# A minibinder against a DUF4268 domain

A single tyrosine stands out among the leucines and polar side chains of a helical patch on the target, a DUF4268 domain-containing protein from Bacillaceae. The designs compared here are variants of a 75-residue minibinder. All structures and all shifts in binding come from computation, and none is measured.

Target sequence: MREEKYVKLFLKAVSNKINAETDYTANYNGSRDYFVGYQFLKMNWRFVFVYKKYHHAELFIESYQTEFADKIQSVFDLYKANIELLVGHKLHIVPGLKNRSLIRLMIKLDYQDSELSLDERVEEYVGIFKKFKSSLELLFKFSD

Starting binder: DKEVKRLLAKIMAFLEGARKTKDPKVRKRLLKAAKKYVKEAEKEIKAMDNPPKKLLNAYKMQVHVYELSIEFQEQ

The predicted pose of the binder on its target:
């Protein structure tokens, strides 16, 4: 299978599974190696779903507003280990592309040498998303 | 709060072990132990004498995250 087709099939399957199995909405339009979900918790946060043709995947939450970026930083500083336990992967904080006030809280997955099928990768990836989303929902409930 | 920290560290270790093992019997045993120590941690947190509010909330939050981890690993 061509890598560009694999990327699109993966992201479409992730989009379909998220929309079918969670209360979060994230639609893949079929044109890029990433897509962006709707507003998370009625805040200016959005999940971003990335699958590159080299079989490197990323899952992150981001904000372009300073007050929400500070809250993302707080979650990382206080609960990094707890979230990593839940999702089973290392949690990264990464600066935004355009402004130091933009922060991305990211999980990275490497499928380059993986024996997993496309469907197994989709299941794992969406499972990680559900765990990440649930941990953030819990943590943010207590901040208000 | 020395006892609370000890219990929370122990729960973390059981949940890490449960995630890493490929043996379902070992996983079930580790998750059962994690549940036991969650109950003990809740008791110790409740028994804290006039704790700082931020510390109390951090411990409660950590217990809630551990409970969620147990639920996900049991699916």
């Amino acid at each position: 299978m061509r890598e560009e087709k694999y990327v699109k099939l993966f992201l479409k399957a992730v989009s379909n599974k998220i929309n079918a199995e969670t209360d979060y909405t994230a639609n893949y339009n079929g044109s890029r190696d990433y897509f962006v979900g709707y507003q998370f918790l009625k805040m200016n946060w959005r999940f971003v779903f990335v699958y590159k043709k080299y079989h490197h995947a990323e899952l992150f939450i981001e904000s372009y507003q300073t007050e929400f970026a500070d809250k993302i930083q707080s979650v990382f500083d206080l609960y990094k280990a707890n979230i990593e336990l839940l999702v089973g992967h290392k949690l990264h904080i990464v600066p935004g592309l355009k402004n130091r006030s933009l922060i991305r809280l990211m999980i990275k997955l490497d499928y380059q040498d993986s024996e997993l099928s496309l469907d197994e990768r989709v299941e794992e990836y969406v499972g990680i998303f559900k765990k990440f989303k649930s941990s953030l929902e819990l943590l943010f409930k207590f901040s208000d | 709060d020395k006892e609370v920290k000890r219990l929370l560290a122990k729960i973390m270790a059981f949940l890490e072990g449960a995630r890493k093992t490929k043996d379902p019997k070992v996983r079930k045993r580790l998750l059962k132990a994690a549940k036991k120590y969650v109950k003990e941690a809740e008791k110790e947190i409740k028994a804290m004498d006039n704790p700082p509010k931020k510390l109390l909330n951090a411990y409660k939050m950590q217990v809630h995250v551990y409970e969620l981890s147990i639920e996900f690993q049991e699916q």

Each round alters the current lead, meaning the best design so far. Changes are always in the binder, and residues numbered above 75 always belong to the target.

## Helix 1 at position 12

Round 1. If Met12Tyr were the only difference from the starting design, would binding remain the same?

Result: No, it is predicted to increase greatly, and this variant becomes the current lead. The starting design cannot be placed reliably on the target, whereas Tyr12 rests against the target's Ala81 and Leu85. Its broad, rigid ring may cover these nonpolar side chains better than flexible methionine does.

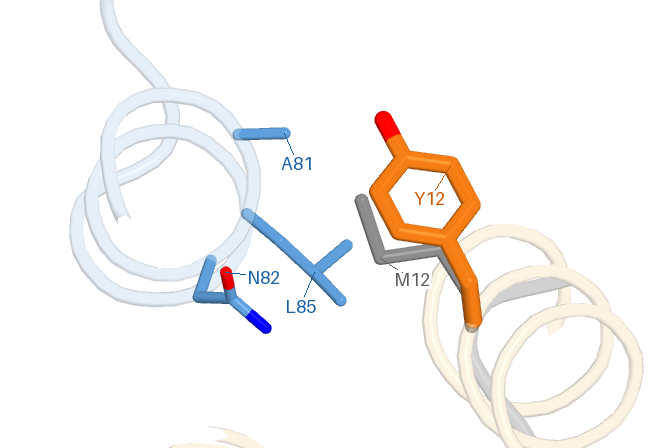
Met12Tyr beside target Ala81, Asn82 and Leu85, with the old side chain gray, the new one orange and the target's residues blue. Each close-up shows one of several predicted models, with close polar atoms joined by dashes; the discussion ignores those that don't recur across predictions.

## Around the target's Leu85 and Leu86

Round 2. How should Ser69Asn be ranked against the current lead?

Result: Far above it in predicted binding, so the change is carried forward. On helix 3, Ser69 only grazes the target's Leu85 and Leu86, while Asn69 settles against Leu86. The binder's Glu16 also gains contact with Leu85. Asparagine probably supplies reach that serine lacks, with little extra bulk.

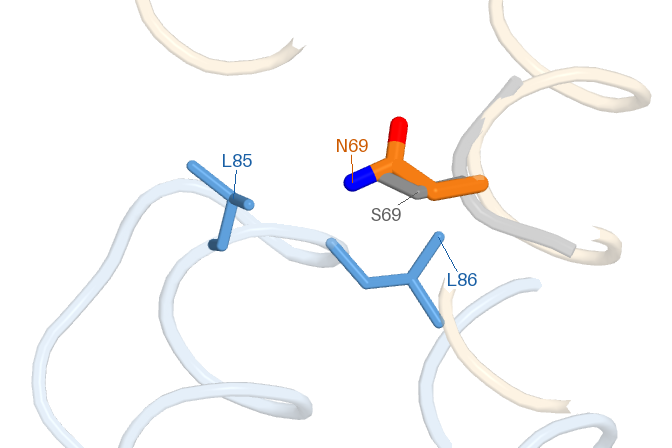
Ser69Asn beside target Leu85 and Leu86.

Round 3. Is it true, as a colleague thinks, that Asn69Phe binds more poorly than the current lead?

Result: Yes, it is predicted to bind far more poorly, and Asn69 stays. Phe69 touches Leu85 as well as Leu86, but elsewhere the binder's Tyr12 loses Ala81, Gln62 loses Tyr79 and Val65 loses Leu139. His64 gains contact with the target's Phe142. The large ring may fit locally at the cost of shifting the rest of the binder.

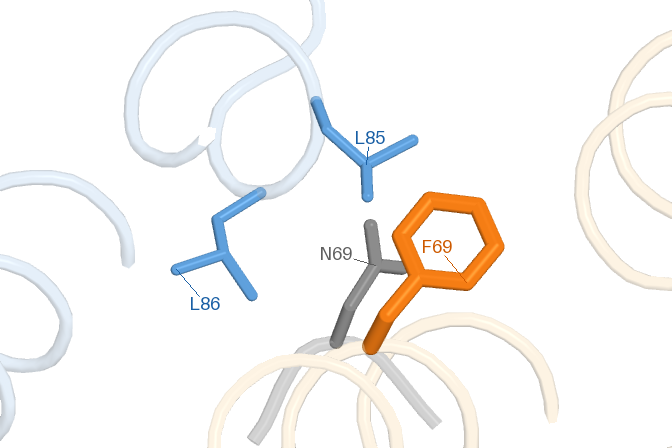
Asn69Phe beside target Leu85 and Leu86.

Round 4. Is binding worse or better with Leu15Met+Glu16Lys?

Result: Much worse in the prediction, so the current lead stands. Both positions lie on helix 1 against the target's Leu85. Met15 preserves that contact, but Lys16 finds no lasting partner, and Tyr12 slips off Ala81. The charge reversal at 16 may be responsible, although the more flexible methionine could also contribute.

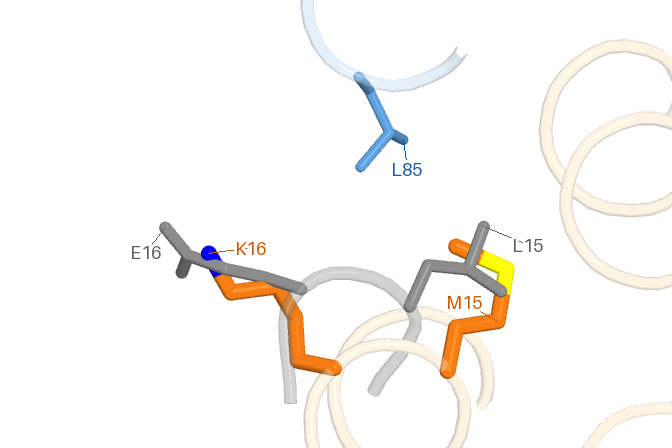
Leu15Met+Glu16Lys beside target Leu85.

## The C-terminal ends of helices 1 and 3, and their neighbors

Round 5. Arg19Ile+Leu68Tyr: keep or toss?

Result: Toss; predicted binding worsens sharply. In the current lead, Arg19 hydrogen-bonds to the backbone of the target's Leu85, and Leu68 nestles against Leu86, Ser134 and Ser135. The variant has no dependable bound arrangement. Isoleucine's side chain cannot form that bond, and tyrosine may crowd the space leucine fills, but the two effects cannot be separated.

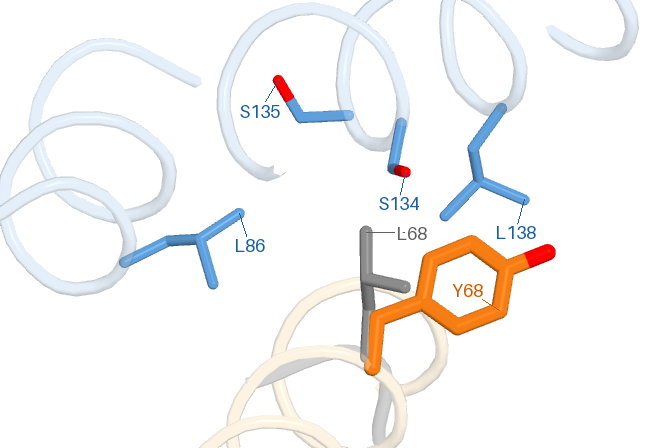
Leu68Tyr, with the variant laid onto the earlier design's pose, beside target Leu86, Ser134, Ser135 and Leu138.

Round 6. Would Phe72Leu hurt how this binder sticks to the target?

Result: Yes, it is predicted to hurt badly, and Phe72 stays. Near the end of helix 3, its ring lies against the target's Leu86, Lys130, Lys131 and Ser134. With leucine, the binder's placement becomes uncertain. Lysines have long nonpolar stems, which a flat ring may cover better than a smaller, branched side chain.

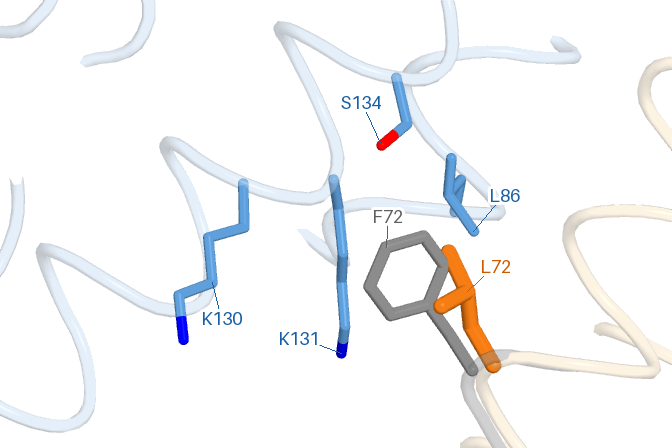
Phe72Leu beside target Leu86, Lys130, Lys131 and Ser134.

Round 7. If Tyr12Trp+Phe72Met were all that differed from the current lead, would binding remain the same?

Result: No, it is expected to fall steeply, and neither change is kept. The pair replaces both the ring on the target's Ala81 and Leu85 and the ring beside its lysines, leaving no trustworthy model of the complex. Tryptophan could be too bulky or methionine too slender; this round cannot say which.

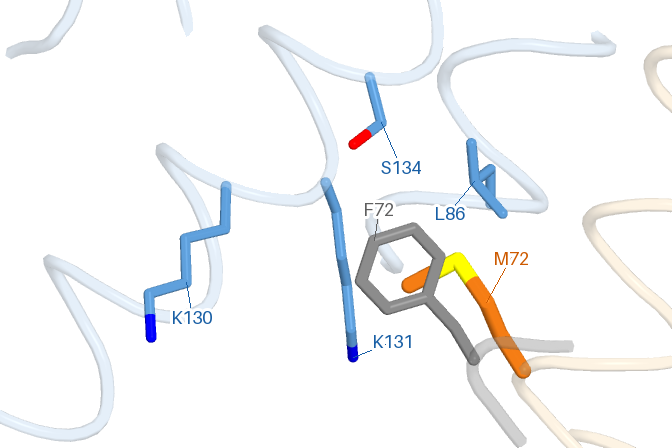
Phe72Met beside target Leu86, Lys130, Lys131 and Ser134.

Round 8. Where should Leu68Ser rank against the current lead?

Result: Far below it in computed binding, so Leu68 remains. Serine removes most of the side chain that meets the target's Leu86, Ser134 and Ser135, and the binder no longer docks convincingly. This single change suggests that leucine's nonpolar bulk is needed to fill the space over the two small target serines.

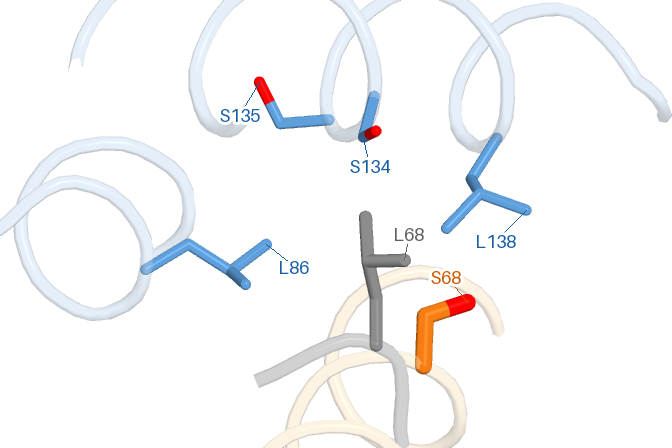
Leu68Ser beside target Leu86, Ser134, Ser135 and Leu138.

Round 9. A colleague expects Arg19Ala+Gln62Val to bind more poorly than the current lead. Does the prediction agree?

Result: Yes, by a wide margin, and the pair is dropped. Alanine cannot reproduce Arg19's hydrogen bond to the Leu85 backbone, and valine is shorter than Gln62, which leans on the target's Tyr79 from mid-helix 3. No reliable placement emerges, so either loss of reach might be the cause.

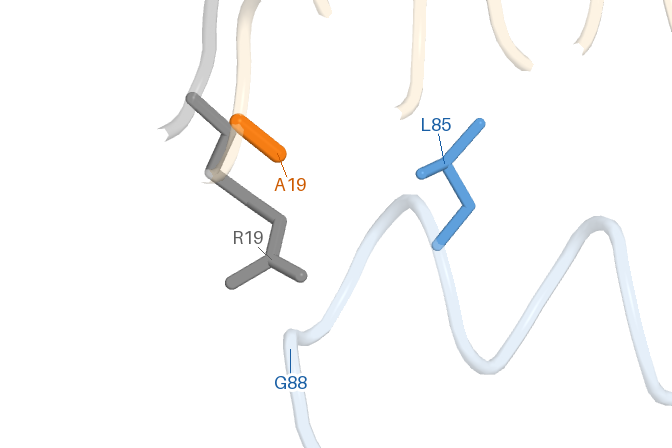
Arg19Ala, with the variant laid onto the earlier design's pose, beside target Leu85 and Gly88.

Round 10. Does Leu68Tyr+Asn69Leu make binding worse or better?

Result: Far worse, as modelled, and the current lead is unchanged. Leu68 and Asn69 both touch the target's Leu86; once they are replaced, it is unclear how the binder sits. Tyr68 also appears in round 5, which makes crowding by its ring plausible, but both variants carry a second change.

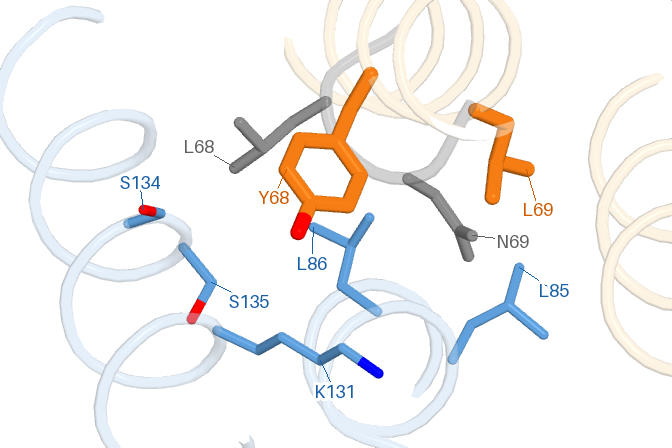
Leu68Tyr+Asn69Leu beside target Leu85, Leu86, Lys131, Ser134 and Ser135.

Round 11. Phe72Met on its own: keep or toss?

Result: Toss; computed binding drops a long way. Without the ring against the target's Leu86, Lys130, Lys131 and Ser134, the binder again lacks a clear position. This change could account for round 7, leaving the effect of Trp12 unknown. Since leucine and methionine both fall short, nonpolar character alone seems insufficient here.

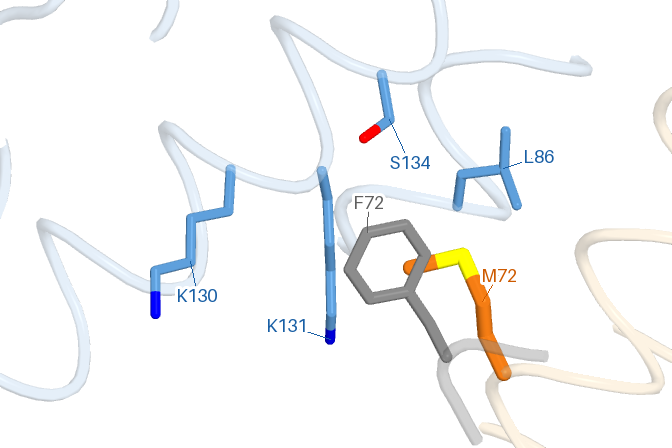
Phe72Met beside target Leu86, Lys130, Lys131 and Ser134.

Round 12. Would Arg19Gln+His64Lys hurt the binder's hold on the target?

Result: No, it is predicted to help, and this variant becomes the current lead. Gln19 retains the hydrogen bond to the backbone of the target's Leu85 and also rests against that residue. Lys64 touches Leu138, as histidine does before it.

Elsewhere, the binder's Ala58 meets Leu78. Gln62 gains a hydrogen bond to the Leu78 backbone, and its own backbone bonds to Asn82, while Tyr12 loses Ala81. The shorter glutamine may let the binder settle closer, but neither change can be credited alone.

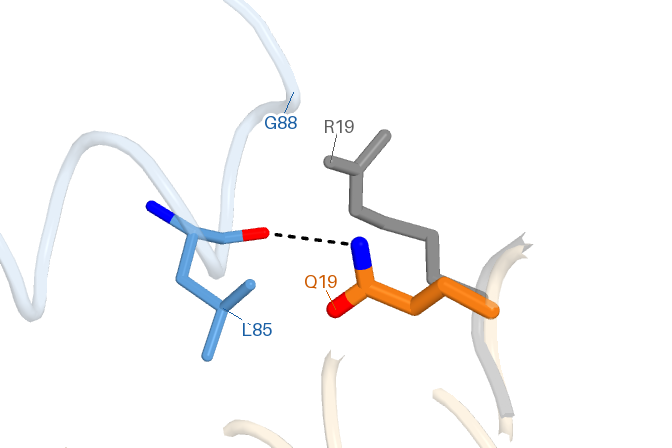
Arg19Gln beside target Leu85 and Gly88.

## Along the face of helix 3

Round 13. With Asn57Ile as the only difference from the current lead, would binding stay the same?

Result: No, a large decrease is predicted, so Asn57 stays. Asparagine merely brushes the target's Tyr79, Phe142 and Asp144. Isoleucine makes no persistent contact, and neighboring Ala58 loses Leu78. These small differences do not explain so large a drop, though a polar residue may suit this edge better.

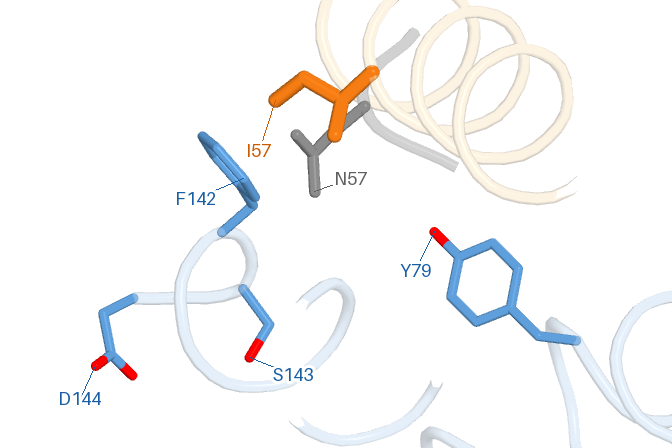
Asn57Ile beside target Tyr79, Phe142, Ser143 and Asp144.

Round 14. How does Phe14Asn+Val65Leu rank against the current lead?

Result: Above it in predicted binding, and both changes are carried forward. Val65 touches the target's Asn82 and Leu139, whereas Leu65 spans Tyr79, Asn82, Ser135 and Leu138. The binder's Met61 gives up Phe142. Position 14, on helix 1, has no stable contact with the target before or after. Leucine's longer reach is therefore the likelier explanation, although it is not tested alone.

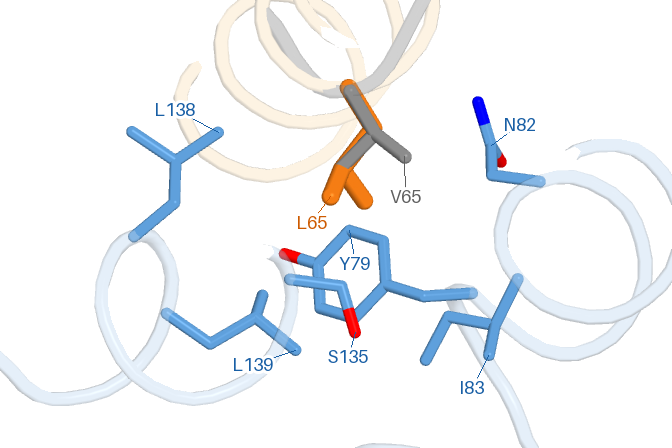
Val65Leu beside target Tyr79, Asn82, Ile83, Ser135, Leu138 and Leu139.

Round 15. Is a colleague justified in thinking that Leu65Ile+Leu68His binds more poorly than the current lead?

Result: Yes, modelled binding is much weaker, and both leucines stay. Ile65 keeps the target's Tyr79 and Asn82 but trades Ser135 and Leu138 for Leu139. His68 touches Leu138 in place of Ser134 and Ser135. Neither position now covers the serines, which may reflect isoleucine's valine-like branching, histidine's polar ring, or both.

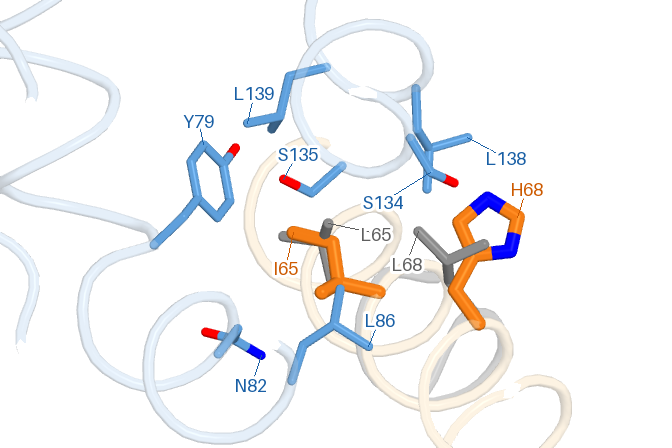
Leu65Ile+Leu68His beside target Tyr79, Asn82, Leu86, Ser134, Ser135, Leu138 and Leu139.

Round 16. Is binding worse or better with Asn69Val?

Result: Worse, according to the prediction, so Asn69 is retained. Val69 touches the target's Leu85 as well as Leu86. The binder's Tyr66 gains a hydrogen bond to Asn82 and contact with Leu85, and Leu68 regains Leu86. However, Glu16 and Gln19 stop resting against Leu85, and the Gln62 backbone loses its bond to Asn82. As with phenylalanine, a nonpolar side chain pressing on Leu85 seems to disturb contacts elsewhere.

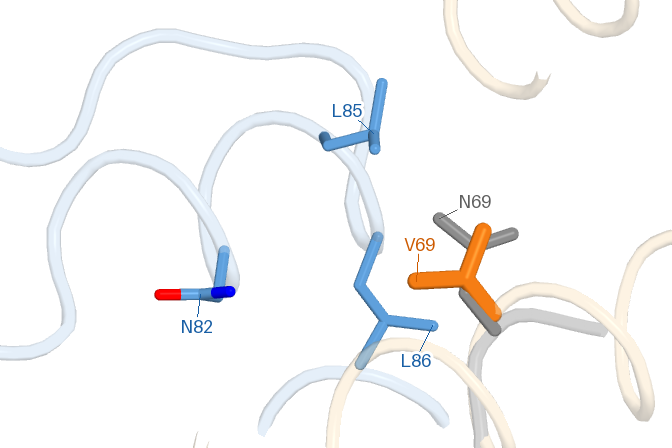
Asn69Val beside target Asn82, Leu85 and Leu86.

## The whole interface

The best design overall comes from round 14 and carries Met12Tyr+Phe14Asn+Arg19Gln+His64Lys+Val65Leu+Ser69Asn. It is predicted to bind far better than the start, and its interface is modelled with confidence.

Final binder: DKEVKRLLAKIYANLEGAQKTKDPKVRKRLLKAAKKYVKEAEKEIKAMDNPPKKLLNAYKMQVKLYELNIEFQEQ

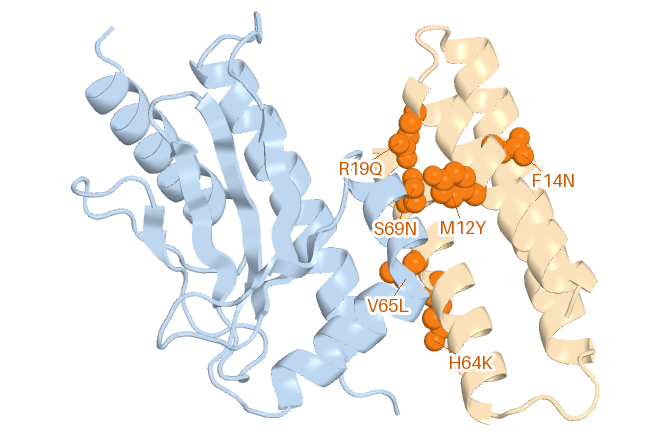
The final complex, with the target pale blue, the binder pale orange and the side chains that differ from the start as orange spheres.

The predictions favor a binder whose helix 1 surrounds the target's Leu85, using an aromatic Tyr12, Leu15, Glu16 and a hydrogen-bond donor such as Gln19 that reaches the backbone.

On helix 3, they favor Phe72 against the target's Leu86, Lys131 and Ser134, leucine at 68 over the serines, and a compact, polar Asn69 beside Leu86. Leucine also appears to suit position 65, reaching from Tyr79 to Leu138. Ala58, Met61, Gln62 and Tyr66 complete this face, with Gln62 supplying hydrogen bonds to the target's Leu78 and Asn82.

Single changes argue against leucine or methionine at 72, serine at 68, phenylalanine or valine at 69, and isoleucine at 57. Paired changes cast less certain doubt on rings at 68, nonpolar residues at 19 and lysine at 16. Extra nonpolar contact is best avoided where the models show it costing contacts elsewhere on the interface.